# Antibody Fv mutations against an Actinomycetes LysR family transcriptional regulator

Target sequence: MDTRKLKYFLAVVDHDGFNRAAEHLLIAQPSLSQTIASLEKDLGVPLFHRIGRRAILSEAGKELVGPARLVMRDLDAAQSAVQALRGVRSGRLDITTMPSPGI

Starting Fv, numbered sequentially along each chain: VH: EVQLVESGGGLVQPGGSLRLSCAASGFTDSSPDFHWVRQAPGKGLEWVASIYTEDGYTSYADSVKGRFTISADTSKNTAYLQMNSLRAEDTAVYYCARDRYDGGYGAAYSDDDYFHYWGQGTLVTVSS VL: DIQMTQSPSSLSASVGDRVTITCRASQSIGLSLAWYQQKPGKAPKLLIYSASFLQSGVPSRFSGSRSGTDFTLTISSLQPEDFATYYCQQSDGETITFGQGTKVEIK

A model of the two together, with the target as the first chain:
């Protein structure tokens, strides 16, 4: 299980299906399906069920959404902390991560 | 080795009924989908109905709603199309079709249906 | 319902020609498009799914592409066995719809 697989899982959730998620991610739909398949193998449970022509979240899929979002948020926070240190330590303000006044 | 075989076509008068069958063999999935697609002589393809056996969900083209009923018997790996109140415009070759779905983990469902497998069709003629 | 406008309705071409066939969807369908080939008296055969993915056993001279709601089937060098009718199909909406078909005939 890695952060790429969680990102792809959340894209399926956020865009209401595999077709729209693949479009958003700029990848082939079979590649997205294979990545979700790999995540399901890592976890040992299905994350989606087919209801009619739609893939909907399983109970395990519903439980994963919250933790997956936290992982993605914490990844962003870690990257931002390092970038903020570069700005402060270098004394240069020409990067896009310029400090802002707290209001 | 994968095969779909339609049966039950024939000549029927307007207002009559027919029941089509689609027998599937060589498939290993536990939650098959079945679709009916028809083609009137000299015309294009028209989707008619679908059934998804995992939850029993069905859908129909507007042209057949209220007159046709799709069903399946998963123990026989067979789908049916009950056609009532038949009209001349229902005259067509009726194909059974299925998507490729392999089940289990990693068979993340697509929200698309693509007809990977087709039968050879059965002719229904609605004529006085 | 999502309408699929397929063009041309027919075309004449010679062996070796590059042939293109277009489908336009009446609304966004993402990548939810397939292409089928049908010969007289036969069931349709899937060529392309998910807009651009070649079905197993289909020759590499067939390709599919998308630009917005416009989808194109291309045959790079037409062969004698490619004279057939071609259909696009979408399944993004609540119903499944086909284009009207394109008959490819020998010139």
């Amino acid at each position: 299980m890695d952060t790429r697989k969680l990102k792809y899982f959340l894209a399926v959730v956020d865009h209401d299906g595999f077709n729209r998620a693949a479009e958003h991610l700029l990848i082939a739909q079979p590649s997205l399906s294979q990545t979700i398949a790999s995540l399901e193998k890592d976890l040992g449970v299905p994350l989606f069920h087919r209801i009619g022509r739609r893939a909907i979240l399983s109970e395990a899929g519903k439980e994963l959404v919250g933790p997956a979002r936290l992982v993605m948020r914490d990844l962003d926070a870690a990257q931002s902390a390092v970038q903020a240190l570069r700005g402060v330590r270098s004394g240069r303000l020409d990067i896009t991560t310029m400090p802002s006044p707290g209001i | 080795e994968v095969q779909l075989v339609e049966s039950g076509g024939g000549l029927v008068q307007p207002g009559g009924s027919l029941r089509l069958s689609c027998a599937a063999s060589g498939f290993t999935d536990s939650s098959p989908d079945f679709h009916w697609v028809r083609q009137a002589p000299g015309k294009g393809l028209e989707w008619v109905a679908s059934i998804y056996t995992e939850d029993g969900y069905t859908s129909y083209a507007d042209s057949v709603k209220g007159r046709f009923t799709i069903s399946a018997d998963t123990s026989k790996n067979t789908a049916y199309l009950q056609m009532n109140s038949l009209r001349a415009e229902d005259t067509a070759v009726y194909y059974c079709a299925r998507d490729r779905y392999d089940g289990g983990y990693g068979a993340a469902y697509s929200d698309d249906d693509y007809f990977h497998y087709w039968g050879q069709g059965t002719l229904v003629t609605v004529s006085s | 319902d999502i309408q699929m406008t397929q063009s041309p309705s027919s075309l004449s071409a010679s062996v070796g020609d590059r042939v293109t066939i277009t489908c336009r969807a009446s609304q966004s369908i993402g990548l939810s498009l397939a292409w089928y080939q049908q010969k007289p008296g036969k069931a349709p055969k899937l060529l392309i799914y998910s807009a651009s993915f070649l079905q197993s056993g289909v020759p590499s001279r067939f390709s599919g592409s998308r630009s917005g709601t416009d989808f194109t089937l291309t045959i790079s060098s037409l062969q004698p066995e490619d004279f057939a009718t071609y259909y696009c199909q979408q399944s993004d909406g609540e119903t499944i719809t086909f284009g009207q078909g394109t008959k490819v005939e020998i010139k």

All structures and outcomes here were computed rather than measured, with each effect coming from a comparison of predicted interfaces.

## Round 1: light D92Y

The light D92Y variant was predicted to bind less avidly than the starting Fv, which remained the working design. The mutation replaced a small acid in CDR-L3 with a bulky aromatic. Neither version could be placed reliably on the target, so no contacts explained the drop.

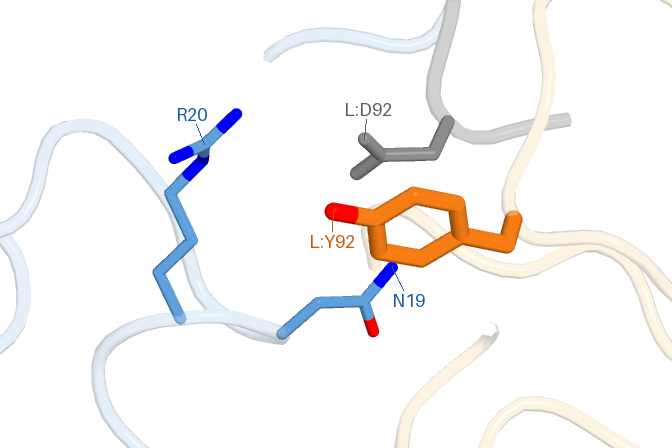
Light D92Y near target N19 and R20, with the old side chain gray, the new one orange and target residues blue. Dashes in these pictures mark polar contacts in a single prediction; the text counts only contacts that most of the models share.

## Round 2: heavy A107G

Predicted affinity after heavy A107G was essentially unchanged, and the mutation was not kept. Removing this methyl group should have made CDR-H3 more flexible, but the binding mode stayed uncertain.

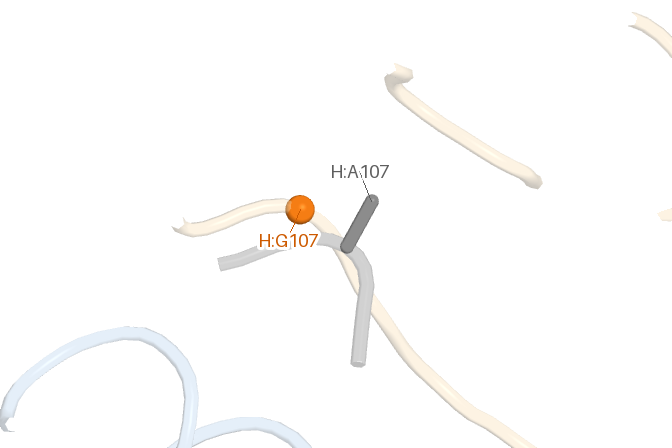
Heavy A107G, with no target residue close enough to draw.

## Round 3: heavy D55P

The heavy D55P variant's modelled grip was looser, so it was dropped. Proline removed a charge and a backbone NH from CDR-H2 and may have strained the loop, though there was no dependable pose to check that against.

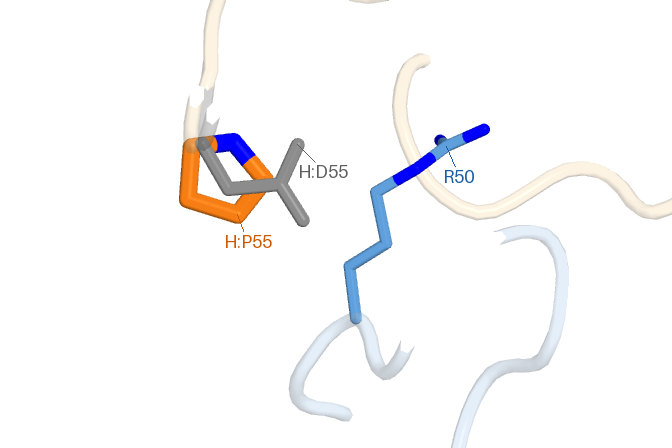
Heavy D55P near target R50, with the old binder laid onto the new pose.

## Round 4: heavy D55Y

The computed outcome of heavy D55Y was no real change in binding. Tyrosine seemed better tolerated than proline at this CDR-H2 position, but the complex was still poorly defined and the aspartate stayed.

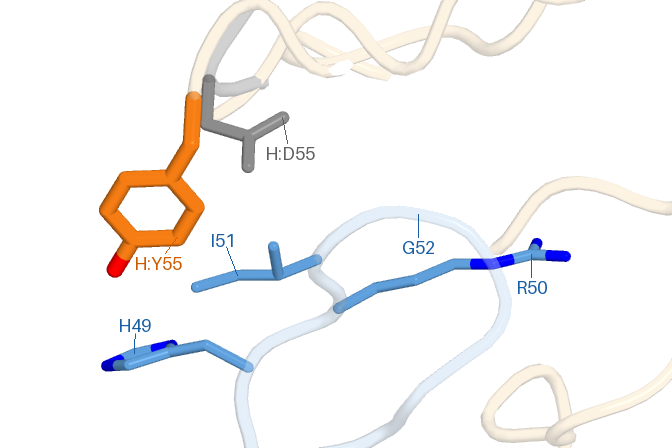
Heavy D55Y beside target H49, R50, I51 and G52.

## Round 5: heavy Y57L/light E94R

Following heavy Y57L/light E94R, the Fv was expected to bind more weakly. The pair removed an aromatic ring from CDR-H2 and reversed a charge in CDR-L3. With no trustworthy pose on either side of the comparison, neither could be singled out, and both were discarded.

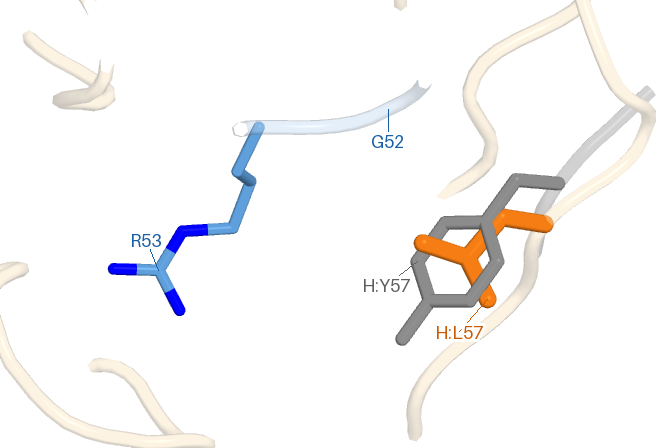
Heavy Y57L near target G52 and R53.

## Round 6: light F53V

The prediction placed light F53V above the starting Fv, and it became the working design. A credible pose now emerged, with light V53 in CDR-L2 resting against P30 in a target helix. Proline offers a small nonpolar surface, which a compact valine plausibly fitted better than a phenyl ring.

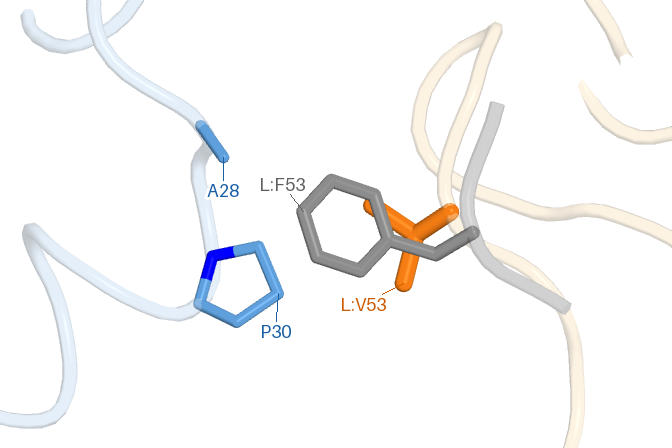
Light F53V beside target A28 and P30.

## Round 7: light G30A/S32A

The light G30A/S32A variant was predicted to bind more avidly, and both CDR-L1 mutations were carried forward. Light G30 had only grazed target N19, R20 and E23, whereas A30 sat against R20 and E23. Light A32 gave up the serine's side-chain hydrogen bond to target N19 but kept the backbone one.

Hydrogen bonds from the heavy G106 backbone to target E40 and from light S28 to target R20 also disappeared. Closer packing and a stiffer loop may have outweighed those losses, although neither alanine was tested alone.

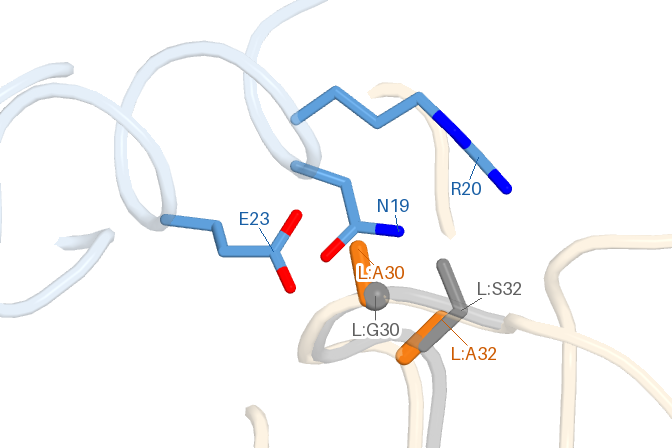
Light G30A/S32A against target N19, R20 and E23.

## Round 8: heavy A108S/light L31I

Modelled affinity after heavy A108S/light L31I came out lower, and neither was kept. In CDR-H3, heavy A108 had lain against target S33, which the more polar serine only brushed. In CDR-L1, light I31 preserved the backbone hydrogen bond to target N19, but its packing moved from A22 and E23 to N19 and Q29. Heavy Y105 also lost touch with target G44. Either mutation could have disturbed the fit.

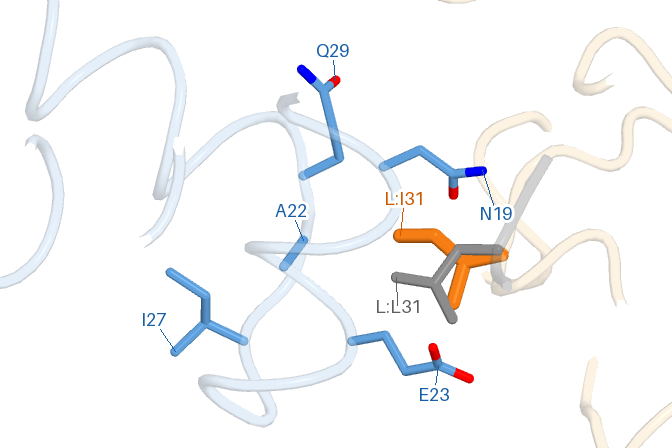
Light L31I among target N19, A22, E23, I27 and Q29.

## Round 9: light D92L/G93L

The light D92L/G93L variant's predicted grip was far looser, and it was rejected. Light D92 had formed a hydrogen bond to target N19 and a salt bridge with R20, while leucine offered only nonpolar contact with N19. Light L93 lost the backbone hydrogen bond that glycine had made to target R53, and light S91 lost its own.

Heavy Y52 gained a hydrogen bond to target R53 and light I96 settled against it, apparently without compensating. This polar patch seemed a poor match for the leucine pair.

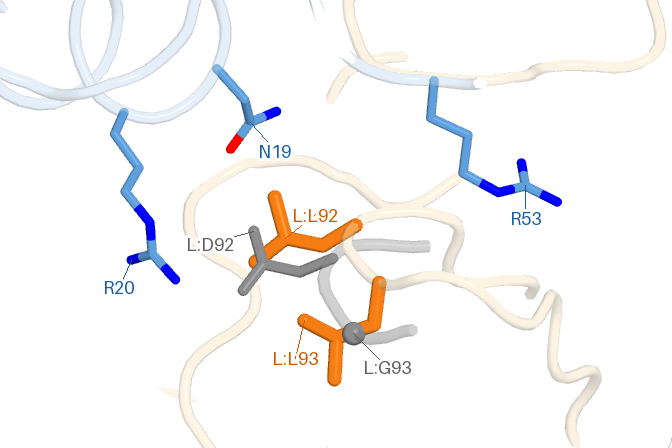
Light D92L/G93L facing target N19, R20 and R53.

## Round 10: light D92Y

The computed outcome of light D92Y, this time in the working design, was a large loss of binding, so the aspartate stayed. Its links to target N19 and R20 gave way to a complex with no reliable pose at all. This single mutation agreed with round 1 and suggested that a small acid here helped anchor the Fv.

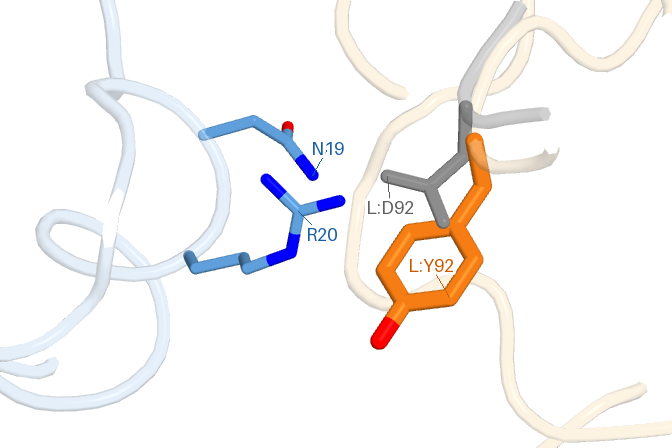
Light D92Y beside target N19 and R20.

## Round 11: heavy A108S/light V53F

Following heavy A108S/light V53F, the Fv was expected to bind more weakly, and the working design stood. Heavy S108 again made only glancing contact with target S33. The restored light F53 lay against target A28, where valine had met P30. That was consistent with round 6, but the accompanying serine prevented a clean assignment.

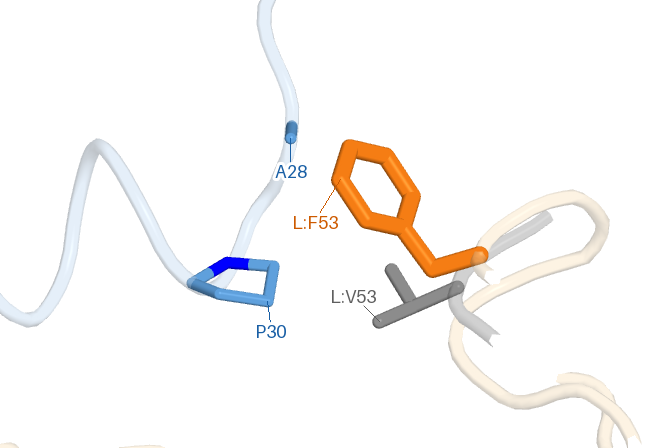
Light V53F near target A28 and P30.

## Round 12: heavy Y105I/A107G

The prediction ranked heavy Y105I/A107G above the working design, and both CDR-H3 mutations were adopted. Heavy I105 covered the same target loop residues as the tyrosine: G44, V45 and P46. Heavy A107 had skimmed target A37 and E40, and glycine skimmed only E40.

Those contacts did little to explain the gain. Isoleucine may have suited the nonpolar patch, or glycine may have let the loop settle. Heavy A107G alone had been neutral in round 2, but that was before there was a defined pose, so the credit stayed with the pair.

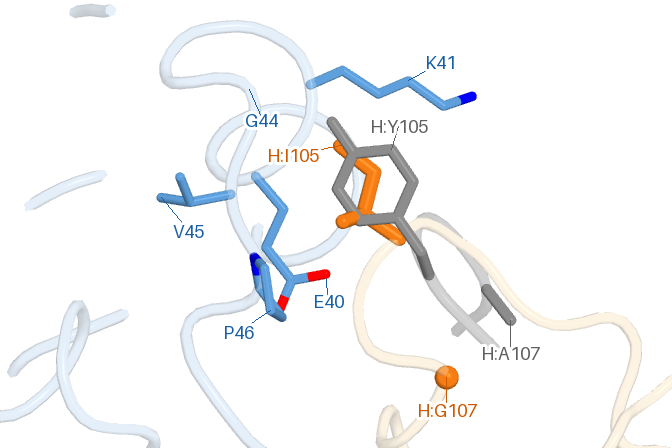
Heavy Y105I/A107G near target E40, K41, G44, V45 and P46.

## Round 13: light D92E

The light D92E variant was predicted to bind less avidly and was set aside. Glutamate kept both the hydrogen bond to target N19 and the salt bridge with R20, and light S28 even regained a hydrogen bond to R20. The contacts therefore gave no clear reason. The extra methylene may have worsened the geometry or cost more flexibility to hold in place, which would mean that length mattered as well as charge.

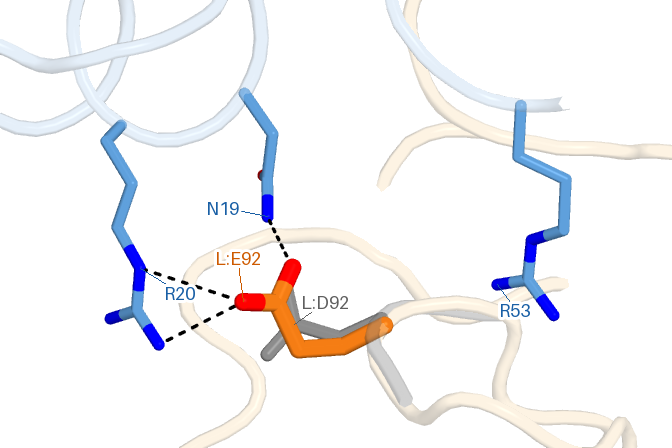
Light D92E near target N19, R20 and R53.

## Round 14: heavy D55S

Predicted affinity after heavy D55S was higher, and the serine joined the working design. It kept the aspartate's contact with target I51 but lost its hydrogen bond to the G52 backbone, while heavy D112 came away from target N19.

These losses did not account for an improvement. A small neutral side chain may have been easier to bury beside target I51. Removing the charge was probably not the whole story, since proline and tyrosine had not helped in the starting Fv.

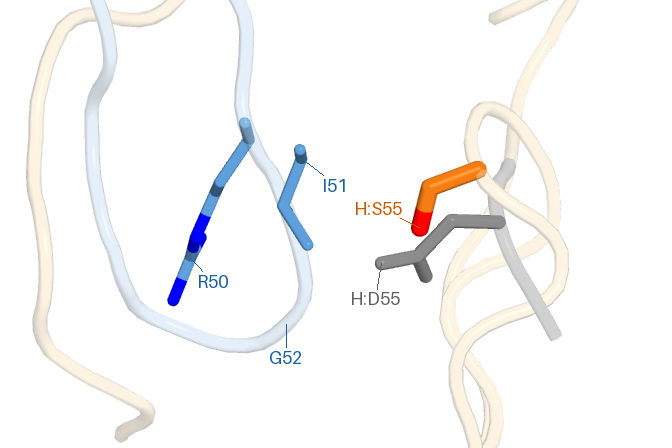
Heavy D55S beside target R50, I51 and G52.

## Round 15: heavy S110T

The heavy S110T variant's modelled grip was looser, so serine was retained. Heavy S110 in CDR-H3 had lightly touched target F18, Q29, R50, R53 and A55, and threonine made similarly faint contact with Q29, S33 and R50.

The more telling change was at heavy A108, which by now lay along a target strand in the working design. It lost its backbone-to-backbone hydrogen bond with target F48 and its packing against F48 and H49, although heavy Y52 picked up contact with target R50. Threonine's added branch probably nudged the loop off that strand.

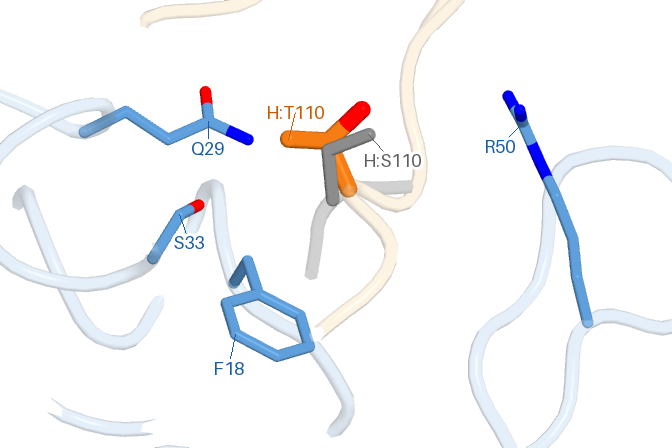
Heavy S110T among target F18, Q29, S33 and R50.

## Round 16: heavy A108G/light L31I

The computed outcome of heavy A108G/light L31I was a large loss of binding, and both were dropped. Heavy A108 had paired with the target F48 backbone and nestled against F48, H49 and R50, but glycine held no lasting contact. Light I31 lost leucine's backbone hydrogen bond to target N19 and its packing with A22 and E23, meeting Q29 instead.

Heavy Y109 shifted from target S33 and A37 to F18 and a hydrogen bond with the F48 backbone. Heavy D113 left target R53, while heavy S59 gained a hydrogen bond to it. The interface had apparently rearranged, and the blame could not be divided between the mutations.

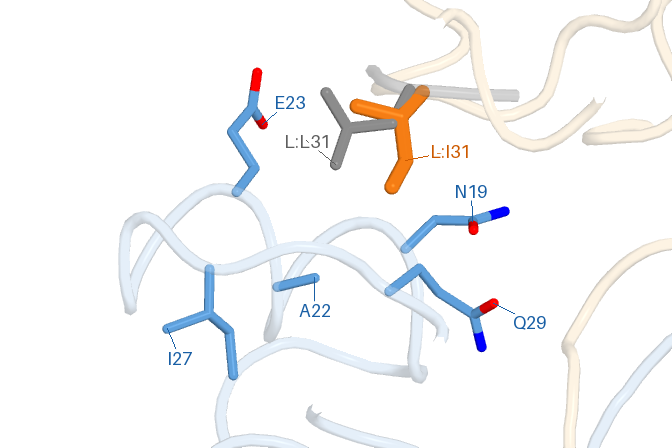
Light L31I near target N19, A22, E23, I27 and Q29.

## Round 17: heavy G107E

Following heavy G107E, the Fv was expected to bind more weakly, and glycine stayed. It had sat lightly against target E40, P46 and F48, whereas glutamate just reached A37. Neighboring heavy A108 again lost its backbone pairing with target F48 and its packing with F48 and H49, despite new contacts from heavy D111 to target R54 and heavy D112 to target N19. A long acid near target E40 may have been repelled, or simply too large for the turn.

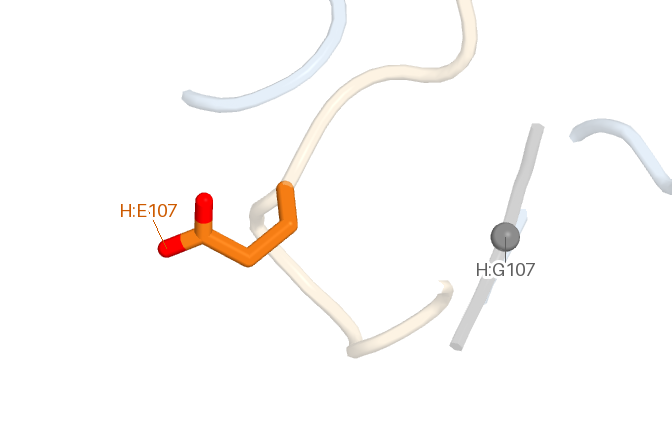
Heavy G107E with the old binder laid onto the new pose and no target residue close enough to draw.

## Round 18: light S28K

The prediction put light S28K below the working design, and it was not kept. Both side chains at this CDR-L1 position made only marginal contact with target R20, and farther away heavy Y52 lost a hydrogen bond to target R53. Placing lysine near an arginine may have been unfavorable, but the local contacts did not settle it.

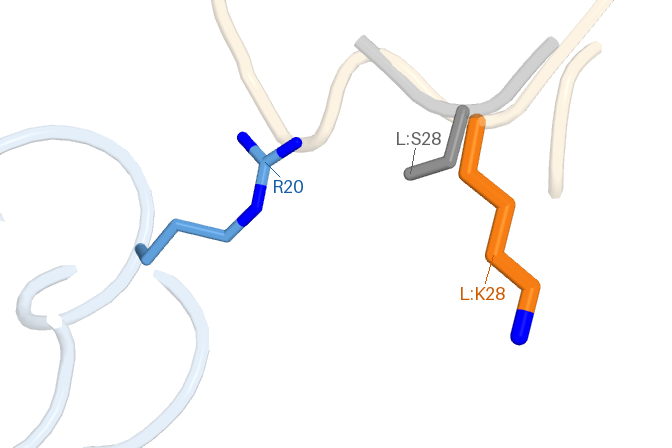
Light S28K beside target R20.

## The final design and what the predictions favored

The best design was the one from round 14, carrying heavy D55S/Y105I/A107G and light G30A/S32A/F53V. It was predicted to bind far better than the starting Fv, with a moderately confident interface.

Final sequence: VH: EVQLVESGGGLVQPGGSLRLSCAASGFTDSSPDFHWVRQAPGKGLEWVASIYTESGYTSYADSVKGRFTISADTSKNTAYLQMNSLRAEDTAVYYCARDRYDGGIGGAYSDDDYFHYWGQGTLVTVSS VL: DIQMTQSPSSLSASVGDRVTITCRASQSIALALAWYQQKPGKAPKLLIYSASVLQSGVPSRFSGSRSGTDFTLTISSLQPEDFATYYCQQSDGETITFGQGTKVEIK

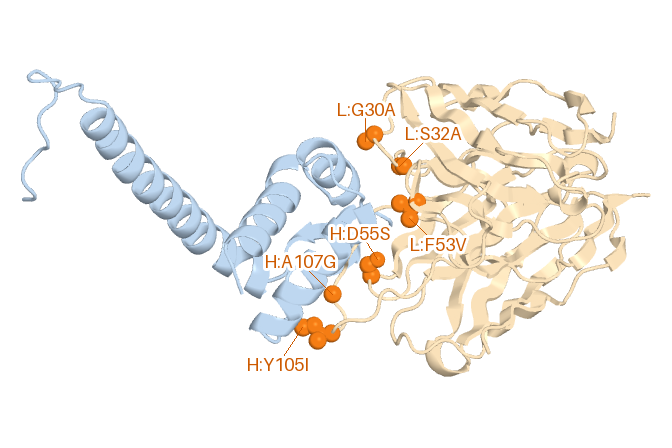
The whole final complex, with the target pale blue, the binder pale orange and side chains that differ from the start as orange spheres.

On the light chain, the predictions favored a close polar fit around target N19 and R20. The backbones of light I29, L31 and A32 hydrogen-bonded to N19, and light D92 engaged both residues, with aspartate preferred to every replacement tried. Light A30 and L31 supplied aliphatic packing against that helix, light R66 formed a salt bridge with target E23, and light Y49 and a compact V53 covered target P30.

The target's other arginines were met by acids and backbone groups. Target R53 hydrogen-bonded to the backbones of light S91, G93 and E94 and to heavy Y52. Light E94 paired with target R54, and heavy D113 with target R50.

On the heavy chain, the predictions favored small residues at G107, A108 and S110, which appeared to let A108 pair with the target strand at F48. Heavy I105 covered target G44 to P46, and heavy Y109 lay along the helix from S33 to E40, hydrogen-bonding at both ends. Heavy D111 bonded to the backbone of target F18 and N19, and a small, neutral heavy S55 sat beside target I51.

The predictions argued against replacing light D92, enlarging heavy G107 or S110, putting proline at heavy 55 and putting lysine at light 28. Changes to heavy A108, light L31, light G93, heavy Y57 and light E94 also fared poorly, though only ever in pairs, so those warnings were less certain.